Our target is the endoribonuclease HigB from Pseudomonadota: MIKNFRHKGIERFFKTGVTSGIQAKHAVKLRVQLTALNVAKKPSDMSAPSWKLHPLKGESLKGHWAISVNGNWRLTFKFEGEDVILVDYQDYH

Our starting nanobody, numbered sequentially along its chain, is: QLQLVESGGGLVQAGGSMRLSCAASRNIGDMLTGWHRQAPGKQRELVAKIIIGVIMYADSVKGRFTISRDNTKNTVYLQMNSLKVEDTAVYYCAAYDFAVLSLYWGQGTQVTVSS

Predicted starting complex, target first:
Amino acid sequence: MIKNFRHKGIERFFKTGVTSGIQAKHAVKLRVQLTALNVAKKPSDMSAPSWKLHPLKGESLKGHWAISVNGNWRLTFKFEGEDVILVDYQDYH
Amino acid sequence: QLQLVESGGGLVQAGGSMRLSCAASRNIGDMLTGWHRQAPGKQRELVAKIIIGVIMYADSVKGRFTISRDNTKNTVYLQMNSLKVEDTAVYYCAAYDFAVLSLYWGQGTQVTVSS
Repeated sequence: MIKNFRHKGIERFFKTGVTSGIQAKHAVKLRVQLTALNVAKKPSDMSAPSWKLHPLKGESLKGHWAISVNGNWRLTFKFEGEDVILVDYQDYH
Repeated sequence: QLQLVESGGGLVQAGGSMRLSCAASRNIGDMLTGWHRQAPGKQRELVAKIIIGVIMYADSVKGRFTISRDNTKNTVYLQMNSLKVEDTAVYYCAAYDFAVLSLYWGQGTQVTVSS
């Protein structure tokens, strides 16, 4: 289950549906991805082929994962047991 | 609109197996889909749900029931093994469409487990 977020806009979208803090064109896909993430228990649960699940590199990012939203936009997160923390939404240019 | 039609229910002896099917009238792609059940005199309860490849089961069926989905056939399945009398209920297929924020239900199929 998702326990916290790093990105305020994505948190507001997940909790309320308000899109003002995200790219509005991503809303349907983000809802699908966040709903899946909220029920996921391990990283491989997020392995839909089009999502391109991969671990983030770096010692400080151990246990962090990313999936593709659209274009350069990524949803990133860390599993802590069966819970998900530090959910973030970033444009990777 | 989305129509959901359950099939595969019936009478089965305890310890037996049964597979339920839910045929959707159109593509169920990224929808959250699942099975609920309602036993006589009880409230409807979640049995299993699936979104993309992410699956959740109720504790009472974990290890005995398997949900799966075939997107090319727009069909959701529930394989029920090691059936118990307490699994007797009407089983409903459900689908939530995130694009229109709408929840759809099937009409239900009866599963009766006899001792």

Every structure and binding effect here is a prediction, not an experimental finding.

We begin with K49→V in the nanobody's CDR2, a replacement computed to be unfavorable. The lysine only grazes target V39, yet with valine the nanobody has no reliable placement on HigB. So faint a contact does not explain the loss, and the starting design remains the current lead.

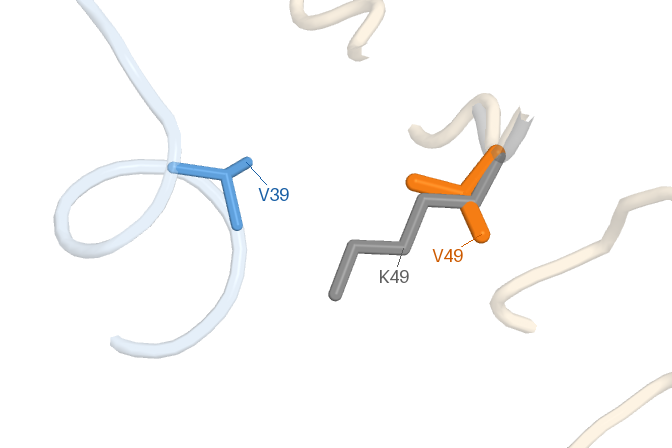
K49→V overlaid on the earlier pose near target V39, with the old side chain gray, the new one orange and the target blue. Only one of the repeated predictions is pictured each time, with dashes for its possible hydrogen bonds; some don't hold up in repeat predictions, and the text doesn't count them.

The next round combines I51→R, I52→V and V54→L in CDR2, and predicted binding is reduced. On the target, the original residues cover V32, T35, A36, V39, A40, D45 and W51, a largely nonpolar surface. The variant finds no convincing pose. Burying arginine there may be costly, but we cannot separate the three replacements.

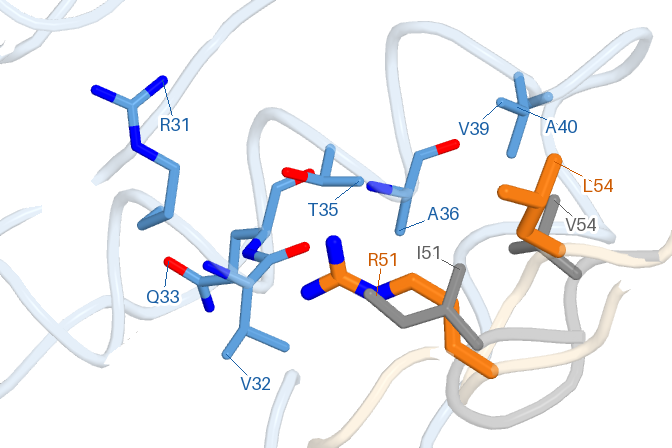
I51→R and V54→L overlaid on the earlier pose, near target V32, T35, A36 and V39.

Now take D30→M in CDR1 with I52→W and V54→W. Together they are expected to hurt. Binder D30 originally rests on target V32, while the other two positions reach target W51 and the patch around V39. Afterward the binding mode is uncertain, perhaps because two tryptophans need more room than this surface offers.

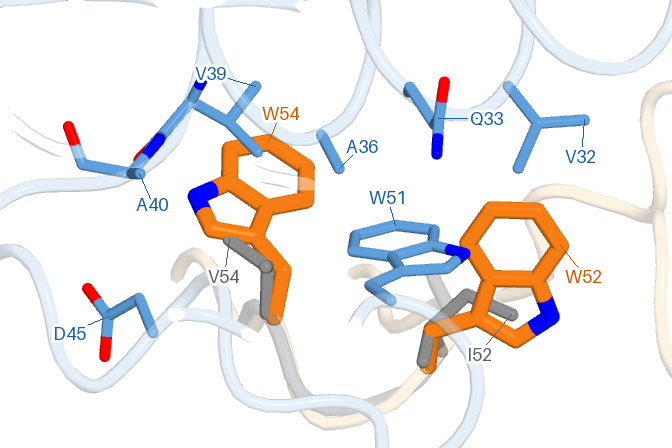
V54→W and I52→W overlaid on the earlier pose, near target V39, D45 and W51.

What about I51→S alone? It is predicted to destabilize the complex. Isoleucine lies against V32, T35 and A36 on a target helix, whereas the serine variant has no dependable pose. A small polar group probably cannot supply the same hydrophobic cover.

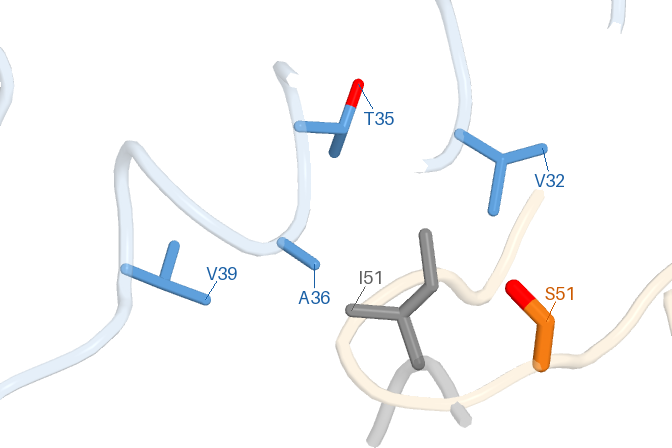
I51→S beside target V32, T35, A36 and V39.

We move to CDR3 with F98→L, and predicted binding is improved. Leucine keeps the ring's contacts with target R31, V32 and T35 and adds a backbone hydrogen bond to R31. The smaller side chain may let the loop settle more comfortably against the helix. This becomes the current lead.

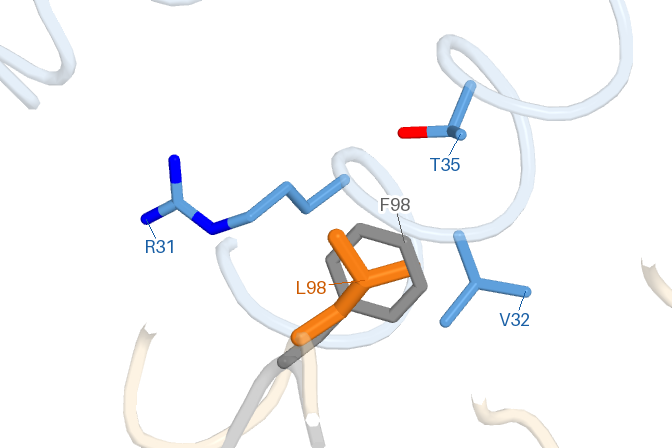
F98→L beside target R31, V32 and T35.

On that background, D30→N is expected to enhance affinity. Aspartate presses against target V32, while asparagine only brushes it. Since contact actually shrinks, the benefit plausibly comes from removing a charge beside a nonpolar side chain. We carry N30 forward.

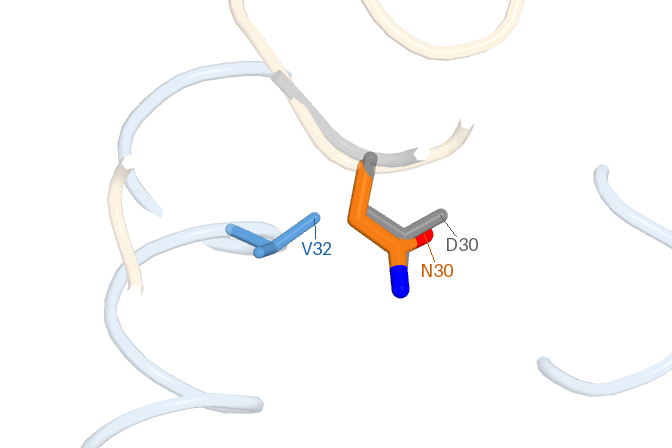
D30→N beside target V32.

Back in CDR3, A99→R is computed to be unfavorable. Both residues lean on target V28, so the contacts alone do not explain the difference. A long, charged side chain may simply be a poorer neighbor for valine. Alanine stays.

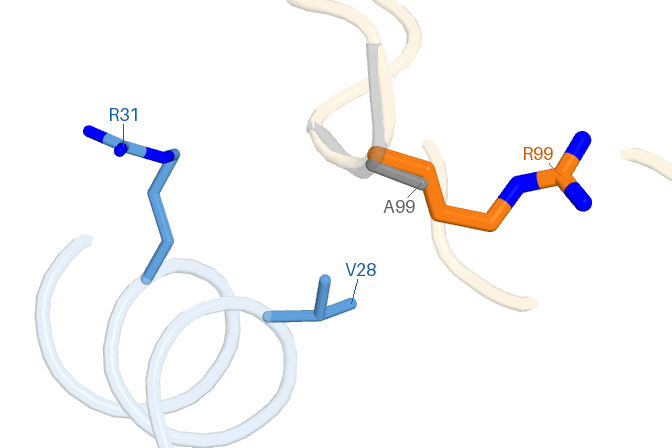
A99→R beside target V28 and R31.

With N30→M, predicted binding is essentially unchanged. Methionine makes fuller contact with target V32 than asparagine does, but earns nothing for it. That fits the idea that neutrality matters more here than packing. The current lead keeps N30.

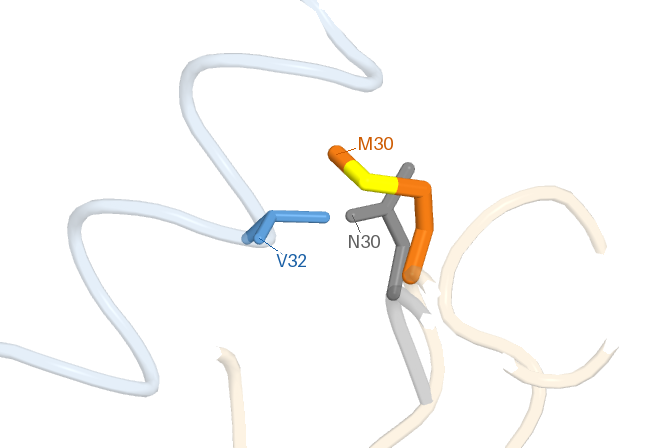
N30→M beside target V32.

This round tries V54→I, which is expected to reduce affinity. Isoleucine retains valine's contacts with target V39, A40 and D45 and also reaches A36, which valine does not in the current lead. But look across the interface: binder A99 loses its contact with target V28. Extra bulk in CDR2 may shift the nanobody at CDR3's expense.

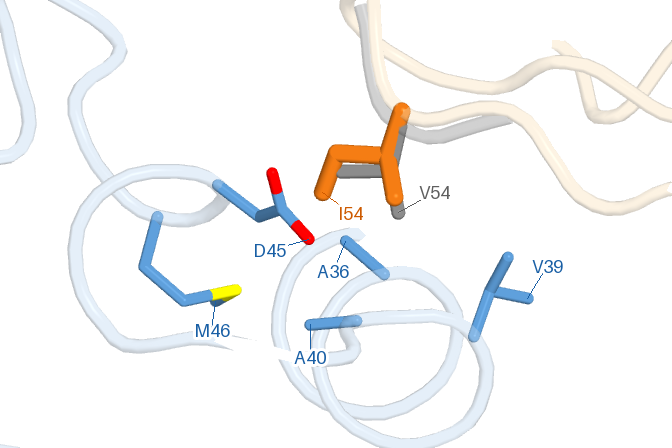
V54→I beside target A36, V39, A40 and D45.

Next, L98→D is predicted to destabilize the complex severely. Leucine nestles among target R31, V32 and T35; with aspartate, no trustworthy arrangement emerges. You might expect a salt bridge to that arginine, but the site seems to call for nonpolar packing, to which arginine's hydrocarbon stem can contribute.

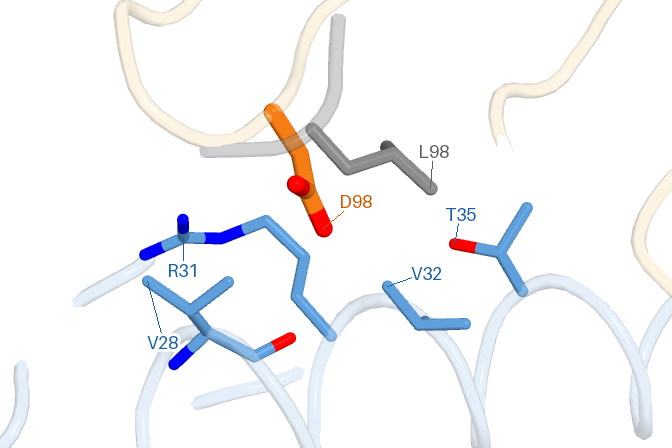
L98→D overlaid on the earlier pose, near target R31, V32 and T35.

Returning to CDR2, I51→Q is computed to be strongly unfavorable. In the current lead, isoleucine covers target T35 and A36, and the glutamine variant cannot be placed with confidence. Serine and glutamine differ in length yet both lose, which points toward polarity as the shared problem.

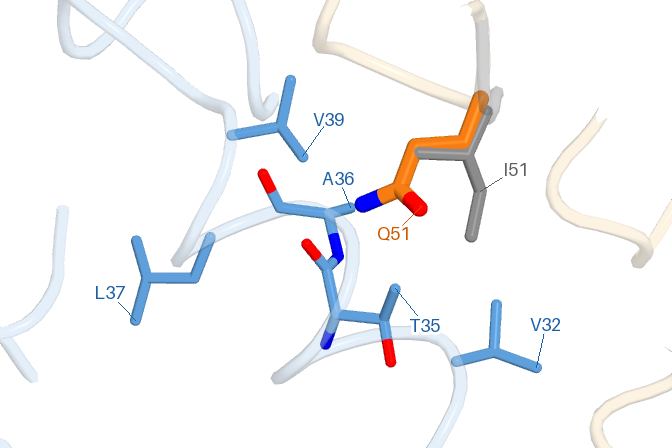
I51→Q overlaid on the earlier pose, near target T35, A36 and V39.

One position along, I52→A is expected to help. Isoleucine touches target V32 and W51, and alanine keeps only W51. Meanwhile, binder N30 closes onto target V32, and binder V54 onto target A36. Trimming one side chain apparently lets others seat better. This is now the current lead.

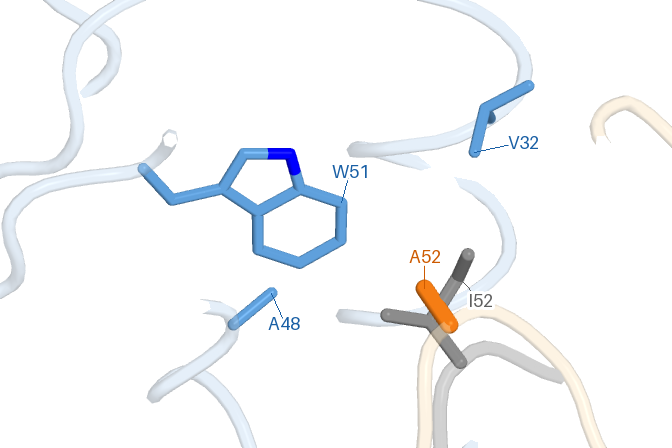
I52→A beside target V32, A48 and W51.

Now consider L98→I. Predicted binding is sharply reduced. The backbone hydrogen bond to target R31 survives, as does packing against R31 and V32, but the T35 contact disappears. Binder A99 also leaves target V28, and binder L101 leaves target R31. These side chains are isomers, so shape is the likely cause: branching next to the backbone may displace the neighboring stretch of CDR3.

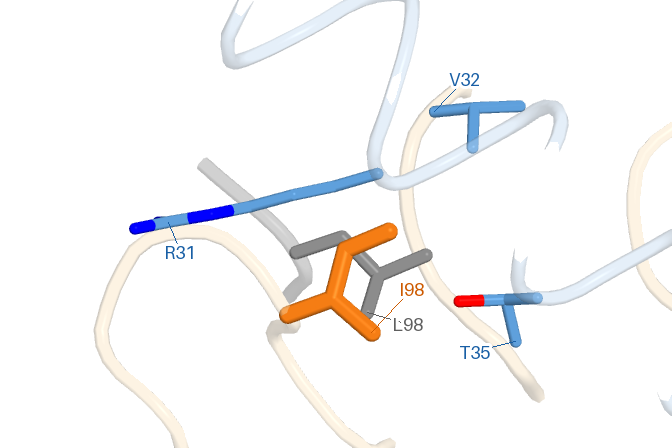
L98→I beside target R31, V32 and T35.

We revisit CDR2 with K49→F, which is expected to hurt badly. Lysine's glancing contact with target V39 gives way to an unresolved binding mode. Again the contacts offer little explanation. With both hydrophobic replacements losing, lysine may be supporting the nanobody's own structure or charge balance.

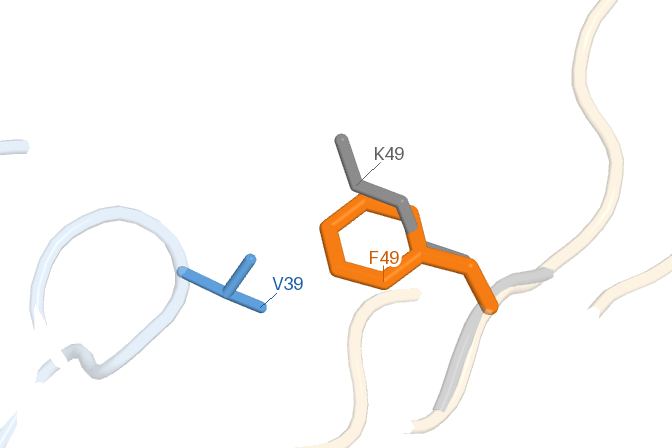
K49→F overlaid on the earlier pose, near target V39.

This round brings I51→V, G53→A and V54→A together, and the set is predicted to stabilize the complex. Position 51 keeps target T35 and A36 while trading V32 for V39. Where glycine had no lasting contact, binder A53 skims target S44, D45, S47 and A48. Binder A54 retains target A36 and V39, gives up packing on A40 and D45, and forms a hydrogen bond between its backbone and that of D45. Shorter side chains at 51 and 54 may let the main chains approach, though no single replacement can take the credit. All three enter the current lead.

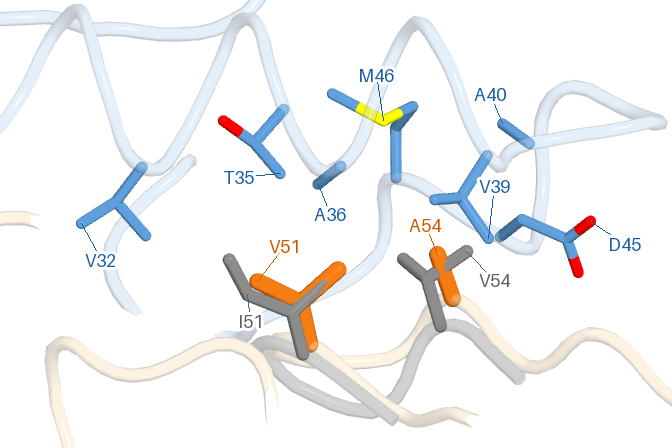
V54→A and I51→V beside target T35, A36, V39 and D45.

Then come I55→W in CDR2 with A99→S and L101→T in CDR3, a combination expected to reduce affinity greatly. Isoleucine only grazes target V39, and tryptophan adds merely faint contacts with target K42 and D45. Serine still meets target V28, but threonine loosens leucine's packing against target R31. Weaker nonpolar contact from CDR3 could contribute, as could the bulky tryptophan.

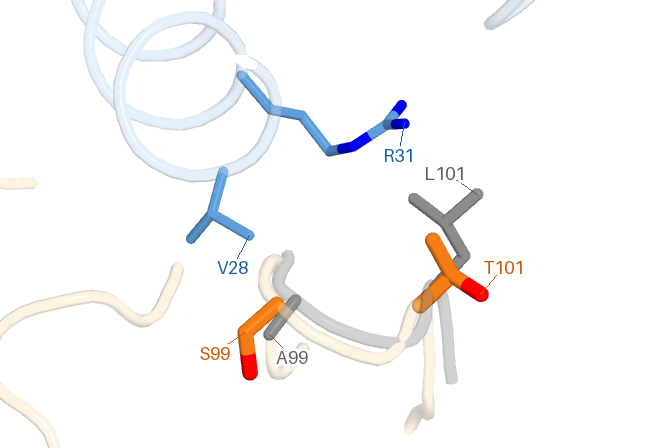
A99→S and L101→T beside target V28 and R31.

We turn to N30→Y, V51→F and L98→R, together computed to be highly unfavorable. The residues being replaced all lie along the target helix, between R31 and V39, and the variant has no credible pose. Two aromatic rings may crowd that helix, and the new arginine may repel target R31, but this round cannot distinguish those effects.

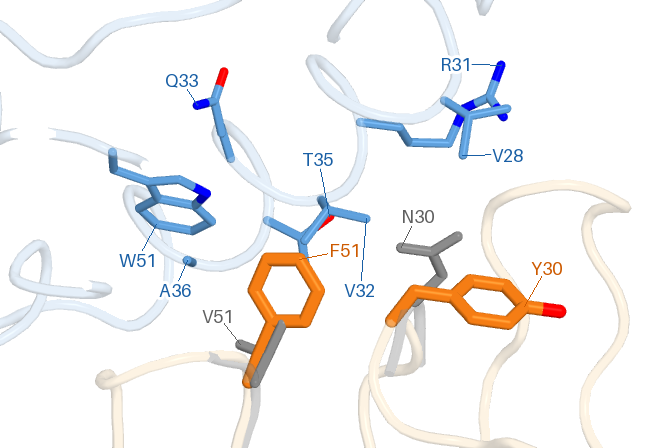
V51→F and N30→Y overlaid on the earlier pose, near target V32, T35 and A36.

The best design overall therefore carries D30→N, I51→V, I52→A, G53→A, V54→A and F98→L. Its predicted binding is greatly improved over the start, and its interface is modeled with confidence.

Here is its sequence: QLQLVESGGGLVQAGGSMRLSCAASRNIGNMLTGWHRQAPGKQRELVAKIVAAAIMYADSVKGRFTISRDNTKNTVYLQMNSLKVEDTAVYYCAAYDLAVLSLYWGQGTQVTVSS

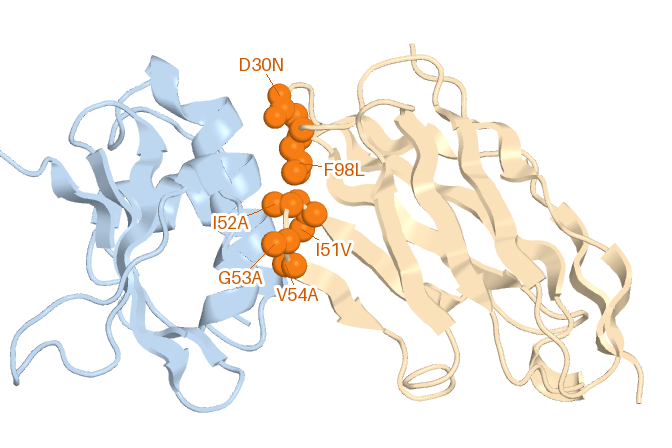
The whole final complex, with HigB pale blue, the nanobody pale orange and side chains that differ from the start as orange spheres.

So what does HigB want from a binder? The predictions favor compact, mostly nonpolar side chains along its helical face from V28 to V39. In CDR3, that means leucine at 98, fitted against target R31, V32 and T35 with a backbone hydrogen bond to R31. Beside it, binder A99 covers target V28 and binder L101 rests on target R31. In CDR2, they favor an aliphatic residue at 51, alanine at 52 against target W51, and, as part of a combined change, alanines at 53 and 54, with a backbone hydrogen bond from 54 to target D45. In CDR1, neutral asparagine or methionine suits position 30, next to target V32.

The predictions argue against polar residues at binder position 51, extra bulk at 52 or 54, aspartate or isoleucine at 98, arginine at 99, and hydrophobic replacements for K49. On this surface, they tend to reward side chains small enough to let all three loops sit against the target together.